# Minibinder design review: an SH3 domain-containing protein from Bacteroidota

Target sequence: MRILNIIFLLTFISCQSQNCDCEGFIDWESDKIINIYSDSNGKTKIAELHNDLINDDFLIFRILESNKNYFKVEIGRAMTENRITGWIKKIKEIVVDDRNYSDSQTLNLYTEPNLESKIKNKITEYSTEHYTIKNCKGKWIYAHQVKDGEVIEGWLEPSMQCPNPYTTCN

Starting minibinder: MKTPRQLNDEYFQLMAELRQVFKDKGLKNTPEREAVILEIRAMRKELPTEDVIAYIKKVIKKYQ

The predicted pose of the binder on its target:
């Protein structure tokens, strides 16, 4: 009985989610249907959403939790106030942009979600490509991009995030 | 010249202007509007954003 309890506890700990308070959008070029689930494992679908490509009314969200394969979000069309709370599967179309930065700045991607950690990637050229959101912790986003066959990834600080394409992010 | 973000912002601003021009001409929610917008989105997949922006400006002028 105690051995079973220990195994159950270890399994439960390994499946815990991270708390988040970050934002992003569904890639505005995407026509994918985004299934919204009531559970963190994608068992019970409660809604479907997608971008309105004709009117550029794309999905934006706030991420509340992150587990291995799912984000808990408040999600809806950018041009509306309506939001649905639920779990969405982690896919490459869940993105954030980097913030505009000057010639004298770099975009740093860190090894940990804090400014005291090592820089994993230092980016000197502004990119038109989105960063996929792989994970979050607080306001930090674990960003991922493939450029010229090379993986660029790391923790993106909140001040360098551009989660709403209707802003200039200057 | 313009940063990639500035070009993207201009693209979306011009698309909003184009939608307003269609509305003003009584073409809102028409197959003609939809065809034009889908053409522009297809161009964006294949062409530099600067060239797409130039095309949208011509389309706006055509319908004004």
């Amino acid at each position: 009985m105690r051995i079973l309890n220990i195994i159950f506890l270890l399994t439960f700990i390994s499946c815990q989610s991270q708390n988040c308070d970050c934002e992003g959008f569904i890639d505005w070029e995407s026509d994918k249907i985004i299934n919204i689930y009531s559970d963190s494992n994608g068992k019970t679908k409660i809604a479907e959403l997608h971008n309105d490509l004709i009117n550029d009314d794309f999905l934006i969200f706030r991420i509340l939790e992150s587990n291995k394969n799912y984000f808990k979000v408040e999600i809806g069309r950018a041009m509306t106030e309506n939001r649905i709370t639920g779990w969405i599967k982690k896919i490459k179309e869940i993105v954030v942009d980097d913030r505009n930065y000057s010639d004298s700045q770099t975009l740093n991607l860190y090894t940990e979600p804090n400014l005291e950690s090592k820089i994993k990637n230092k980016i000197t050229e502004y990119s038109t490509e989105h960063y996929t959101i792989k994970n979050c912790k607080g306001k930090w986003i674990y960003a991922h991009q493939v450029k010229d066959g090379e993986v660029i990834e790391g923790w993106l600080e909140p001040s360098m995030q551009c989660p709403n394409p209707y802003t200039t992010c200057n | 010249m313009k940063t990639p973000r500035q070009l993207n912002d201009e693209y979306f601003q011009l698309m909003a202007e184009l939608r307003q021009v269609f509305k003003d001409k009584g073409l809102k929610n028409t197959p003609e509007r939809e065809a034009v917008i889908l053409e522009i989105r297809a161009m964006r997949k294949e062409l530099p954003t600067e060239d797409v922006i130039a095309y949208i400006k011509k389309v706006i002028k055509k319908y004004q």

Nothing here was measured, and every structure and outcome is a computational prediction.

## The two binder helices

The first mutant is Pro4→Glu/Arg41→Gly, with one replacement in each of the binder's first two helices. The starting design has no reliable placement on the target, so neither old residue has a known partner. The pair is computed to be unfavorable. The mutant also lacks a clear binding mode, leaving no contacts to explain the result.

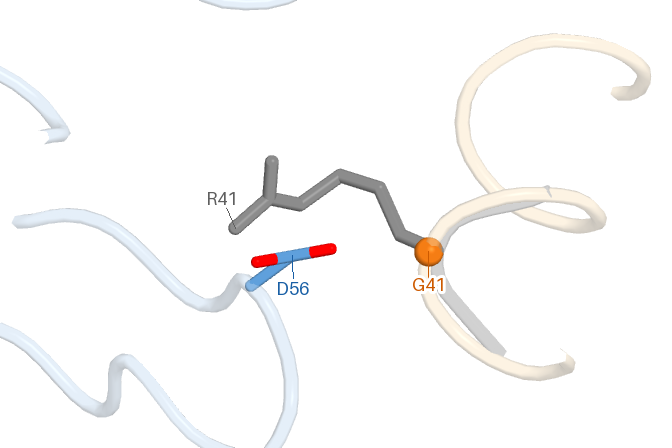
Arg41→Gly near target Asp56, with the old binder laid onto the new pose; in the close-ups, old side chains are gray, new ones orange and target residues blue. The close-ups each come from a single predicted structure, whose polar contacts are dashed; a bond that most other predictions lack is treated as absent in the text.

Arg44→Gln removes a positive charge from helix 2, again at a position with no assignable contacts. The result is a predicted loss. The placement remains uncertain, and so does the cause.

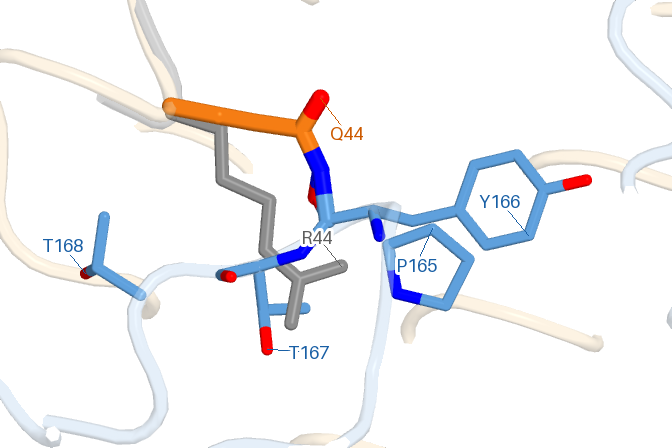
Arg44→Gln beside target Pro165, Tyr166, Thr167 and Thr168, with the old binder laid onto the new pose.

In helix 1, Arg5→Val puts a short, branched side chain in place of a long, charged one whose partners are unknown. This is predicted to destabilize the complex. No dependable pose emerges to show why, and the starting design remains the parent.

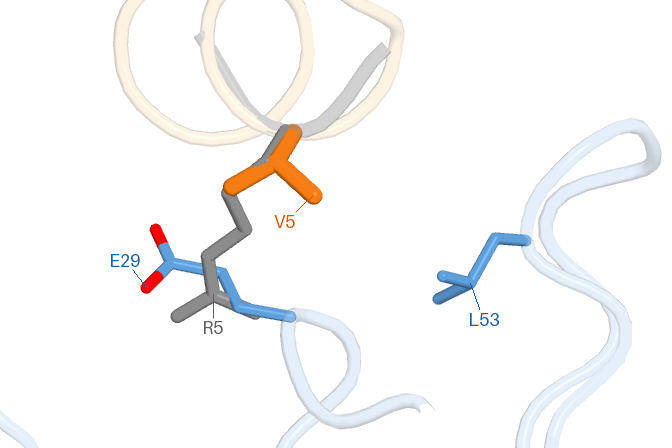
Arg5→Val near target Glu29 and Leu53, with the old binder laid onto the new pose.

Asp9→Ala/Leu38→Gln removes an acid from helix 1 and makes a helix 2 position polar. Neither old residue has defined contacts. The mutant is a predicted gain and becomes the parent. The binder now has a definite placement, with Ala9 resting on target Thr167 and Gln38 grazing target Ile54. Alanine favors helices and may fit against the threonine more easily than an aspartate that prefers water, but the credit cannot be divided between the replacements.

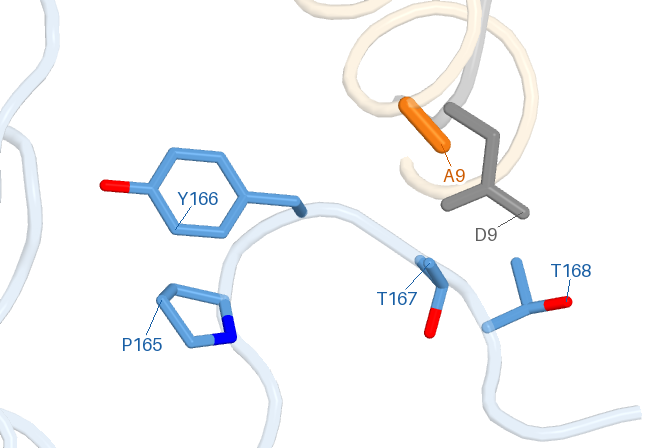
Asp9→Ala with target Pro165, Tyr166, Thr167 and Thr168.

## Helix 1 and the target's aromatic and acidic residues

Phe12→His/Arg19→Ala alters two well-connected residues. In the parent, Phe12 lies against target Trp28, Asp56, Phe58 and Tyr166. Arg19 forms a salt bridge with target Asp56, rests on Asn55 and hydrogen-bonds to the backbone of Ile54. A large loss is predicted, and the binder no longer has a dependable pose. Histidine is probably too polar for the aromatic cluster, and alanine cannot supply arginine's charge or reach. Either could account for the result.

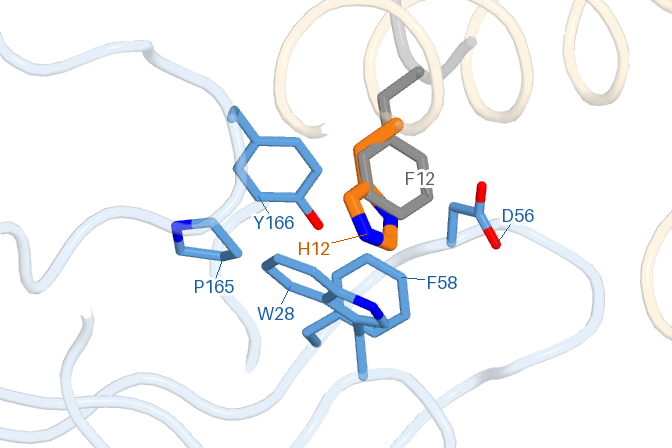
Phe12→His among target Trp28, Asp56, Phe58, Pro165 and Tyr166.

Gln6→His replaces a residue that only brushes target Thr168. It is computed to be unfavorable, and the placement becomes uncertain. A rigid ring may suit this spot less well than a flexible chain, though so light a contact explains little.

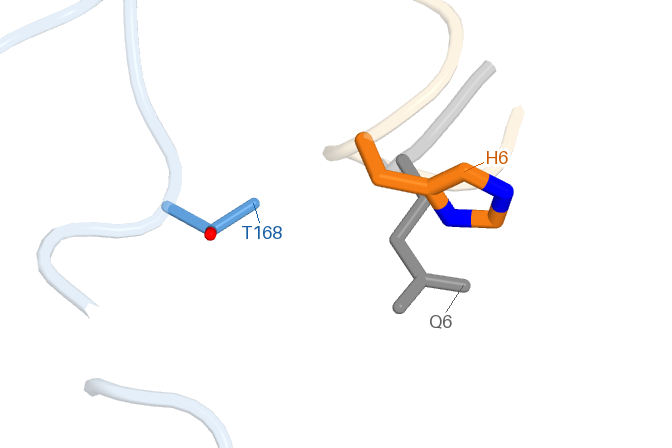
Gln6→His next to target Thr168.

Arg5→Glu reverses a charge near the start of helix 1. The parent's arginine forms salt bridges with target Asp97 and Asp98, lies against Asp97 and Tyr126, and hydrogen-bonds to the backbone of Asp98 and Ser127. The reversal is predicted to destabilize the complex severely, and no reliable pose survives. Glutamate would face the aspartates with a like charge and could not donate the hydrogen bonds, which likely explains the size of the loss.

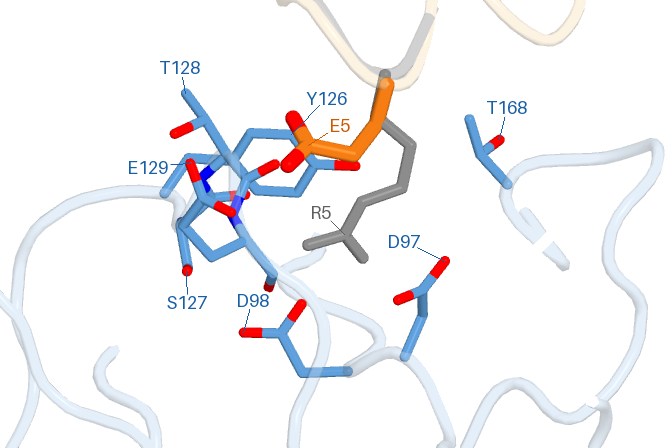
Arg5→Glu near target Asp97, Asp98, Tyr126 and Ser127, with the mutant laid onto the parent's pose.

Arg5→Asp/Tyr11→Lys puts a shorter acid in place of the same arginine and changes a tyrosine that has no consistent target contact. This too is a large predicted loss, with no settled placement. Repulsion from the target's aspartates would be explanation enough, given the glutamate result, although Lys11 may contribute.

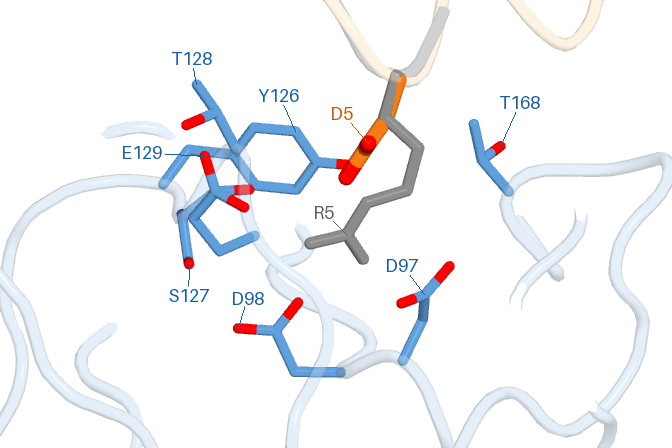
Arg5→Asp near target Asp97, Asp98, Tyr126 and Ser127, with the mutant laid onto the parent's pose.

## The target loop from Leu53 to Asp56

Arg19→Tyr places an aromatic ring where the arginine engages target Ile54, Asn55 and Asp56. The replacement is computed to be unfavorable and leaves the pose in doubt. Tyrosine is large and can donate a hydrogen bond, but it cannot form a salt bridge with Asp56. Size alone appears insufficient here.

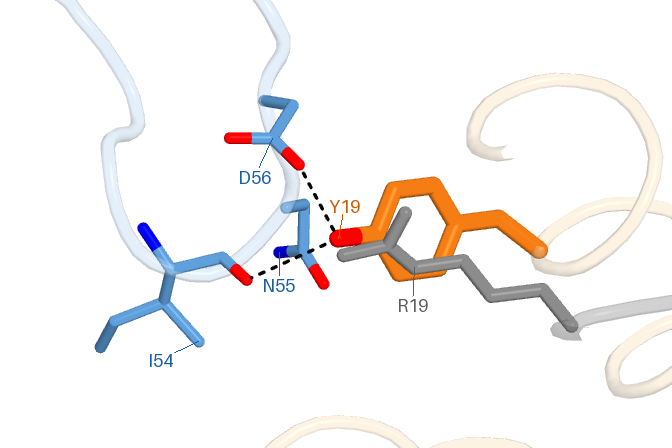
Arg19→Tyr with target Ile54, Asn55 and Asp56.

From helix 2, Arg41 leans on target Leu53 and hydrogen-bonds to its backbone. Arg41→Leu gives a predicted loss, with no trustworthy placement. Leucine could in principle keep the nonpolar contact, so the missing polar, charged tip of the arginine is the likelier cause.

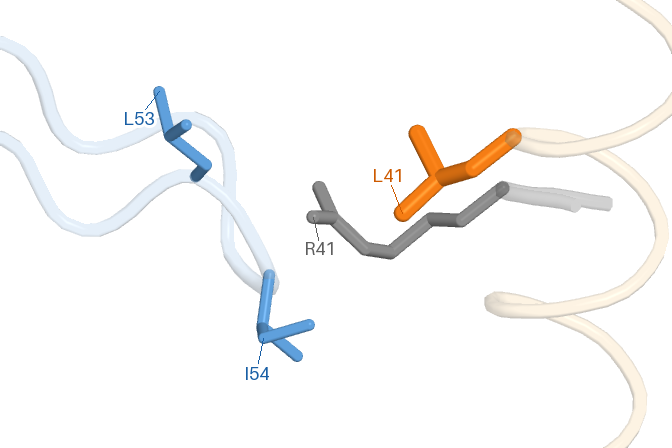
Arg41→Leu beside target Leu53 and Ile54.

## Rim and center of the interface

Pro4→Leu/Arg33→Lys changes a proline that sits against target Thr128 and an arginine that just reaches target Asn55. The pair is computed to be strongly unfavorable, and the binding mode is no longer defined. Since lysine keeps the charge at a marginal contact, suspicion falls on losing the proline, which may shape the start of helix 1. Neither replacement is tested alone, however.

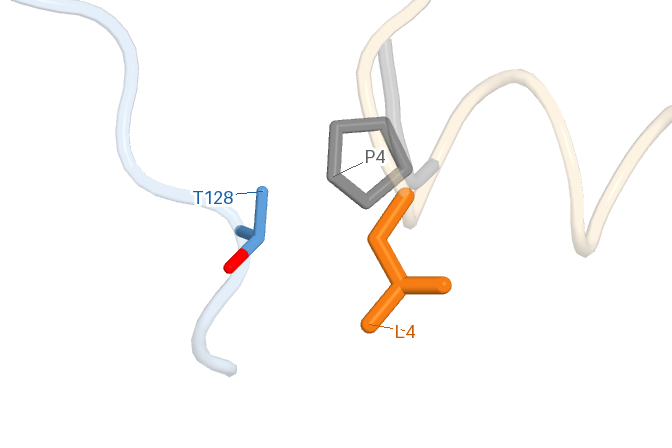
Pro4→Leu next to target Thr128.

Phe12→Val keeps a hydrophobic side chain at the position facing target Trp28, Asp56, Phe58 and Tyr166. The predicted loss is large, and the binder has no reliable placement. Valine is probably too short to span the cluster, and it has no flat face to offer the target's rings.

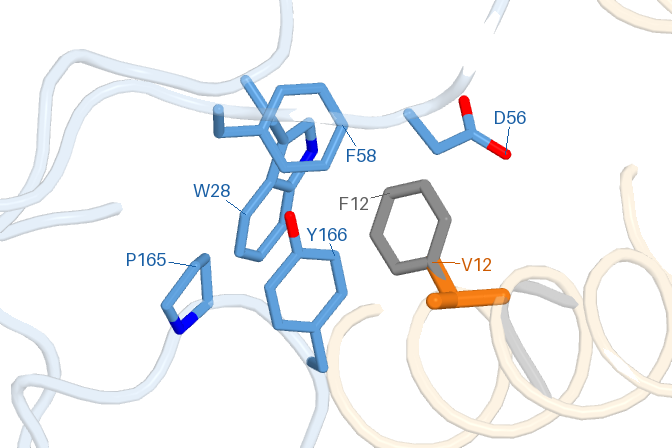
Phe12→Val among target Trp28, Asp56, Phe58, Pro165 and Tyr166, with the mutant laid onto the parent's pose.

Arg33→Met removes the charge from the helix 2 residue that skims target Asn55. It is predicted to stabilize the complex and is carried forward. Met33 touches Asn55 just as lightly, so the contacts do not explain the gain, but a positive charge seems unnecessary here.

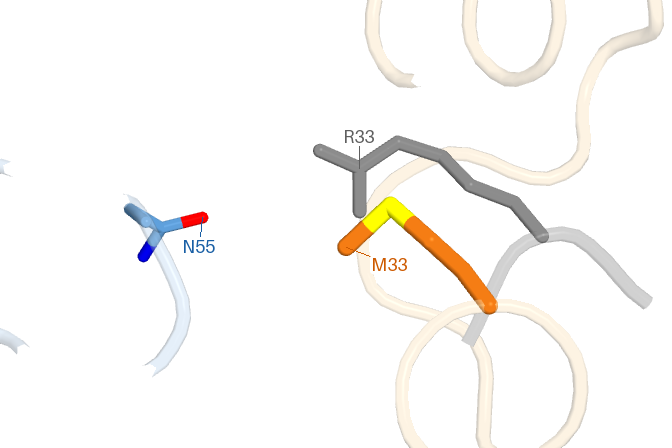
Arg33→Met next to target Asn55.

In this new parent, Phe12→Met offers a long, flexible side chain in place of the ring that meets target Trp28, Asp56, Phe58 and Tyr166. It is computed to be highly unfavorable, and the pose becomes unreliable. Methionine is close to phenylalanine in size and is also hydrophobic. Together with the valine and histidine mutants, this suggests that the site wants a flat, nonpolar ring.

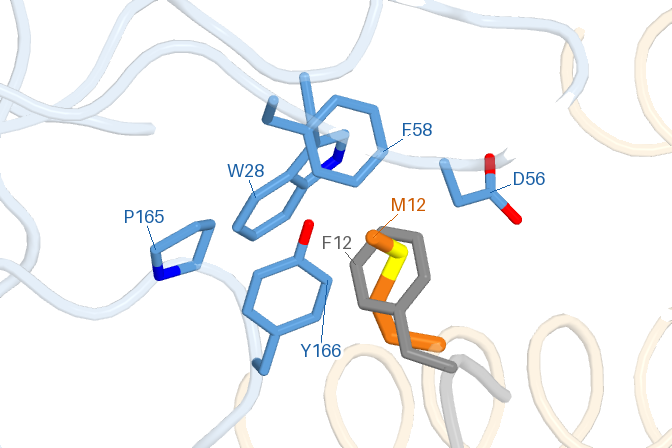
Phe12→Met among target Trp28, Asp56, Phe58, Pro165 and Tyr166.

Gln6→Glu adds a negative charge, with little change of shape, to the residue at the edge of target Thr168. A gain is predicted, and this mutant becomes the parent. Glu6 now rests more fully on Thr168. Unlike histidine, it keeps glutamine's flexible shape, and an acid near the amino end of a helix may also steady that helix.

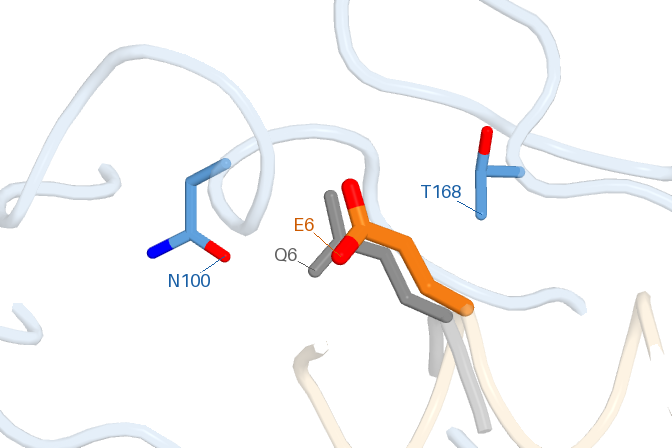
Gln6→Glu with target Asn100 and Thr168.

## The binder's loop and the contacts around target Trp28 and Ile54

Asn29→Gln lengthens a side chain in the binder's loop between helices 1 and 2, where the asparagine has no lasting target contact. The outcome is a large predicted loss. Gln29 has no lasting contact either, so the interface offers no explanation. Asparagine often supports tight turns, and it may help position the helices here.

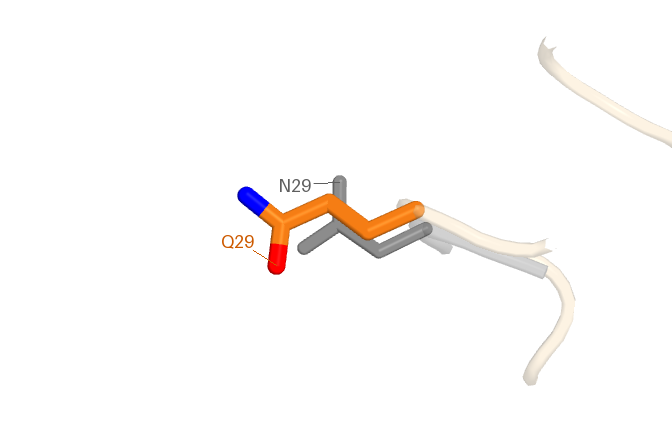
Asn29→Gln, with no target residue close enough to be drawn.

Asn8→Leu/Met15→Ser changes two helix 1 residues, of which Asn8 lies on target Trp28 and Met15 lightly touches target Asp56. The pair is predicted to destabilize the complex considerably. Leu8 still lies on Trp28, and Ser15 both contacts and hydrogen-bonds to Asp56. Elsewhere, however, binder Arg19 loses its packing and salt bridge with Asp56, and binder Arg5 loses its salt bridge with target Asp98. Serine may compete for Asp56, or leucine may shift the helix. In either case, the new hydrogen bond seems a poor trade for the lost charge pairs.

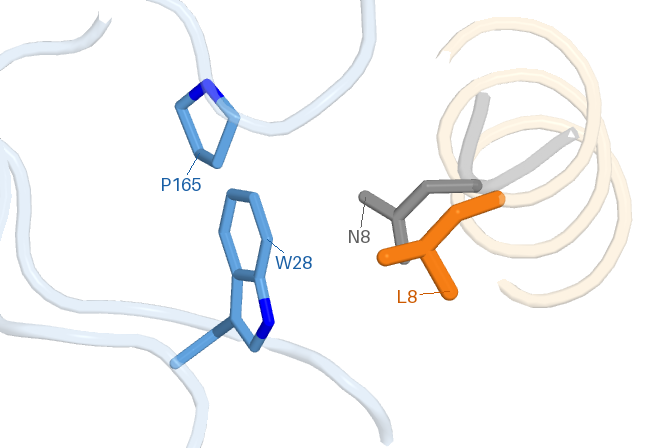
Asn8→Leu with target Trp28 and Pro165.

Asn8→Val/Glu34→Ile makes two positions hydrophobic: the one facing target Trp28, and a helix 2 position whose glutamate has no persistent target contact. This is computed to be favorable, and both replacements are kept. Val8 maintains the contact with Trp28, Ile34 settles against target Ile54, and binder Arg44 gains a salt bridge with target Glu29. The added nonpolar contact may draw helix 2 onto the target, while compact valine may suit the tryptophan. Because leucine and valine are each paired with a different second replacement, their merits at position 8 remain unresolved.

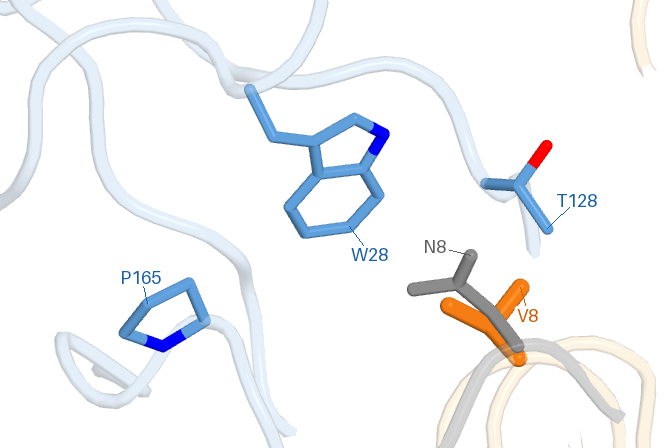
Asn8→Val with target Trp28, Thr128 and Pro165.

## Arginines facing target Asp56 and Glu29

Arg19→Gln/Arg41→Glu neutralizes one arginine and reverses the charge of another. In the current parent, Arg19 forms a salt bridge with target Asp56, lies against Asn55 and Asp56, and hydrogen-bonds to the Asn55 backbone. Arg41 pairs with target Glu29 and rests on Leu53. The mutant is a large predicted loss and has no dependable pose. Neither salt bridge can form, and Glu41 would probably repel Glu29. The shares cannot be separated, but the result agrees with the earlier single replacements at both positions.

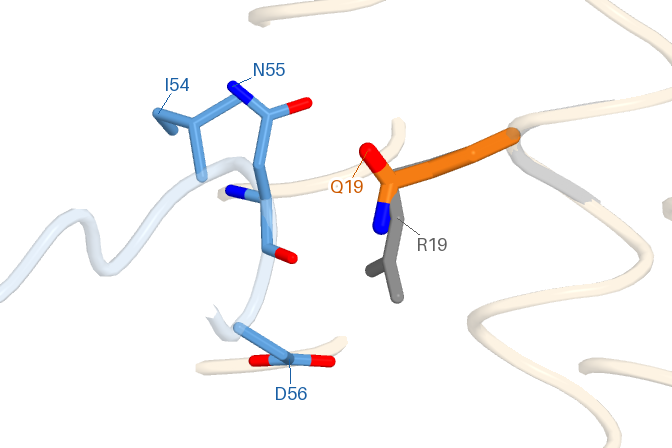
Arg19→Gln near target Ile54, Asn55 and Asp56, with the mutant laid onto the parent's pose.

## What the target wants from a binder

The best design carries Gln6→Glu/Asn8→Val/Asp9→Ala/Arg33→Met/Glu34→Ile/Leu38→Gln. It represents a large predicted gain over the start, and its interface is modelled with confidence.

Final sequence: MKTPRELVAEYFQLMAELRQVFKDKGLKNTPEMIAVIQEIRAMRKELPTEDVIAYIKKVIKKYQ

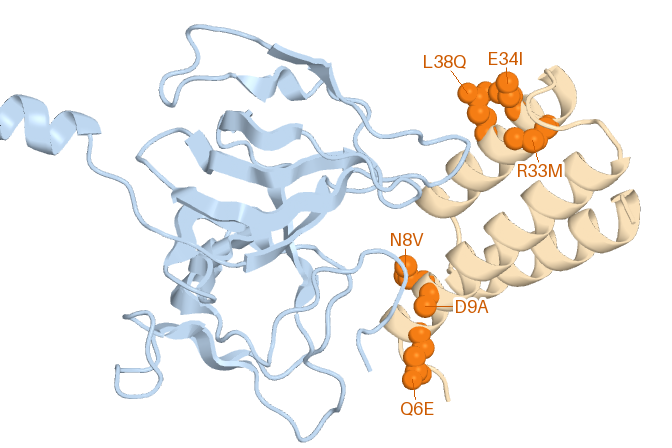
The whole final complex, with the target pale blue, the binder pale orange and side chains that differ from the start shown as orange spheres.

The predictions favor a nonpolar aromatic ring surrounded by positive charges. Binder Phe12 supplies the ring, against target Trp28, Asp56, Phe58 and Tyr166. Along the same helix, Arg5 pairs with target Asp97 and Asp98, and Arg19 with target Asp56. Arginine probably suits both positions because it combines charge, reach and hydrogen bonds to the target's backbone. On helix 2, Arg41, Arg44 and Lys45 all form salt bridges with target Glu29, with Arg41 also covering Leu53. Lys45 is untested.

Around these anchors, the favored design uses compact side chains: binder Pro4 on target Tyr126, Val8 on Trp28 and Ala9 on Thr167. Binder Glu6 rests on target Thr168, while Ile34, Ile37 and Gln38 cover target Ile54. The evidence at positions 4, 8, 9, 34 and 38 comes only from paired replacements, and position 37 is never varied, so these preferences are less certain.

The predictions argue against aliphatic residues at binder position 12, against removing or reversing the charges at 5, 19 and 41, and against histidine at 6. They also caution against adding a hydrogen bond at the expense of existing salt bridges, and against assuming that a residue away from the target, such as the binder's Asn29, is free to change.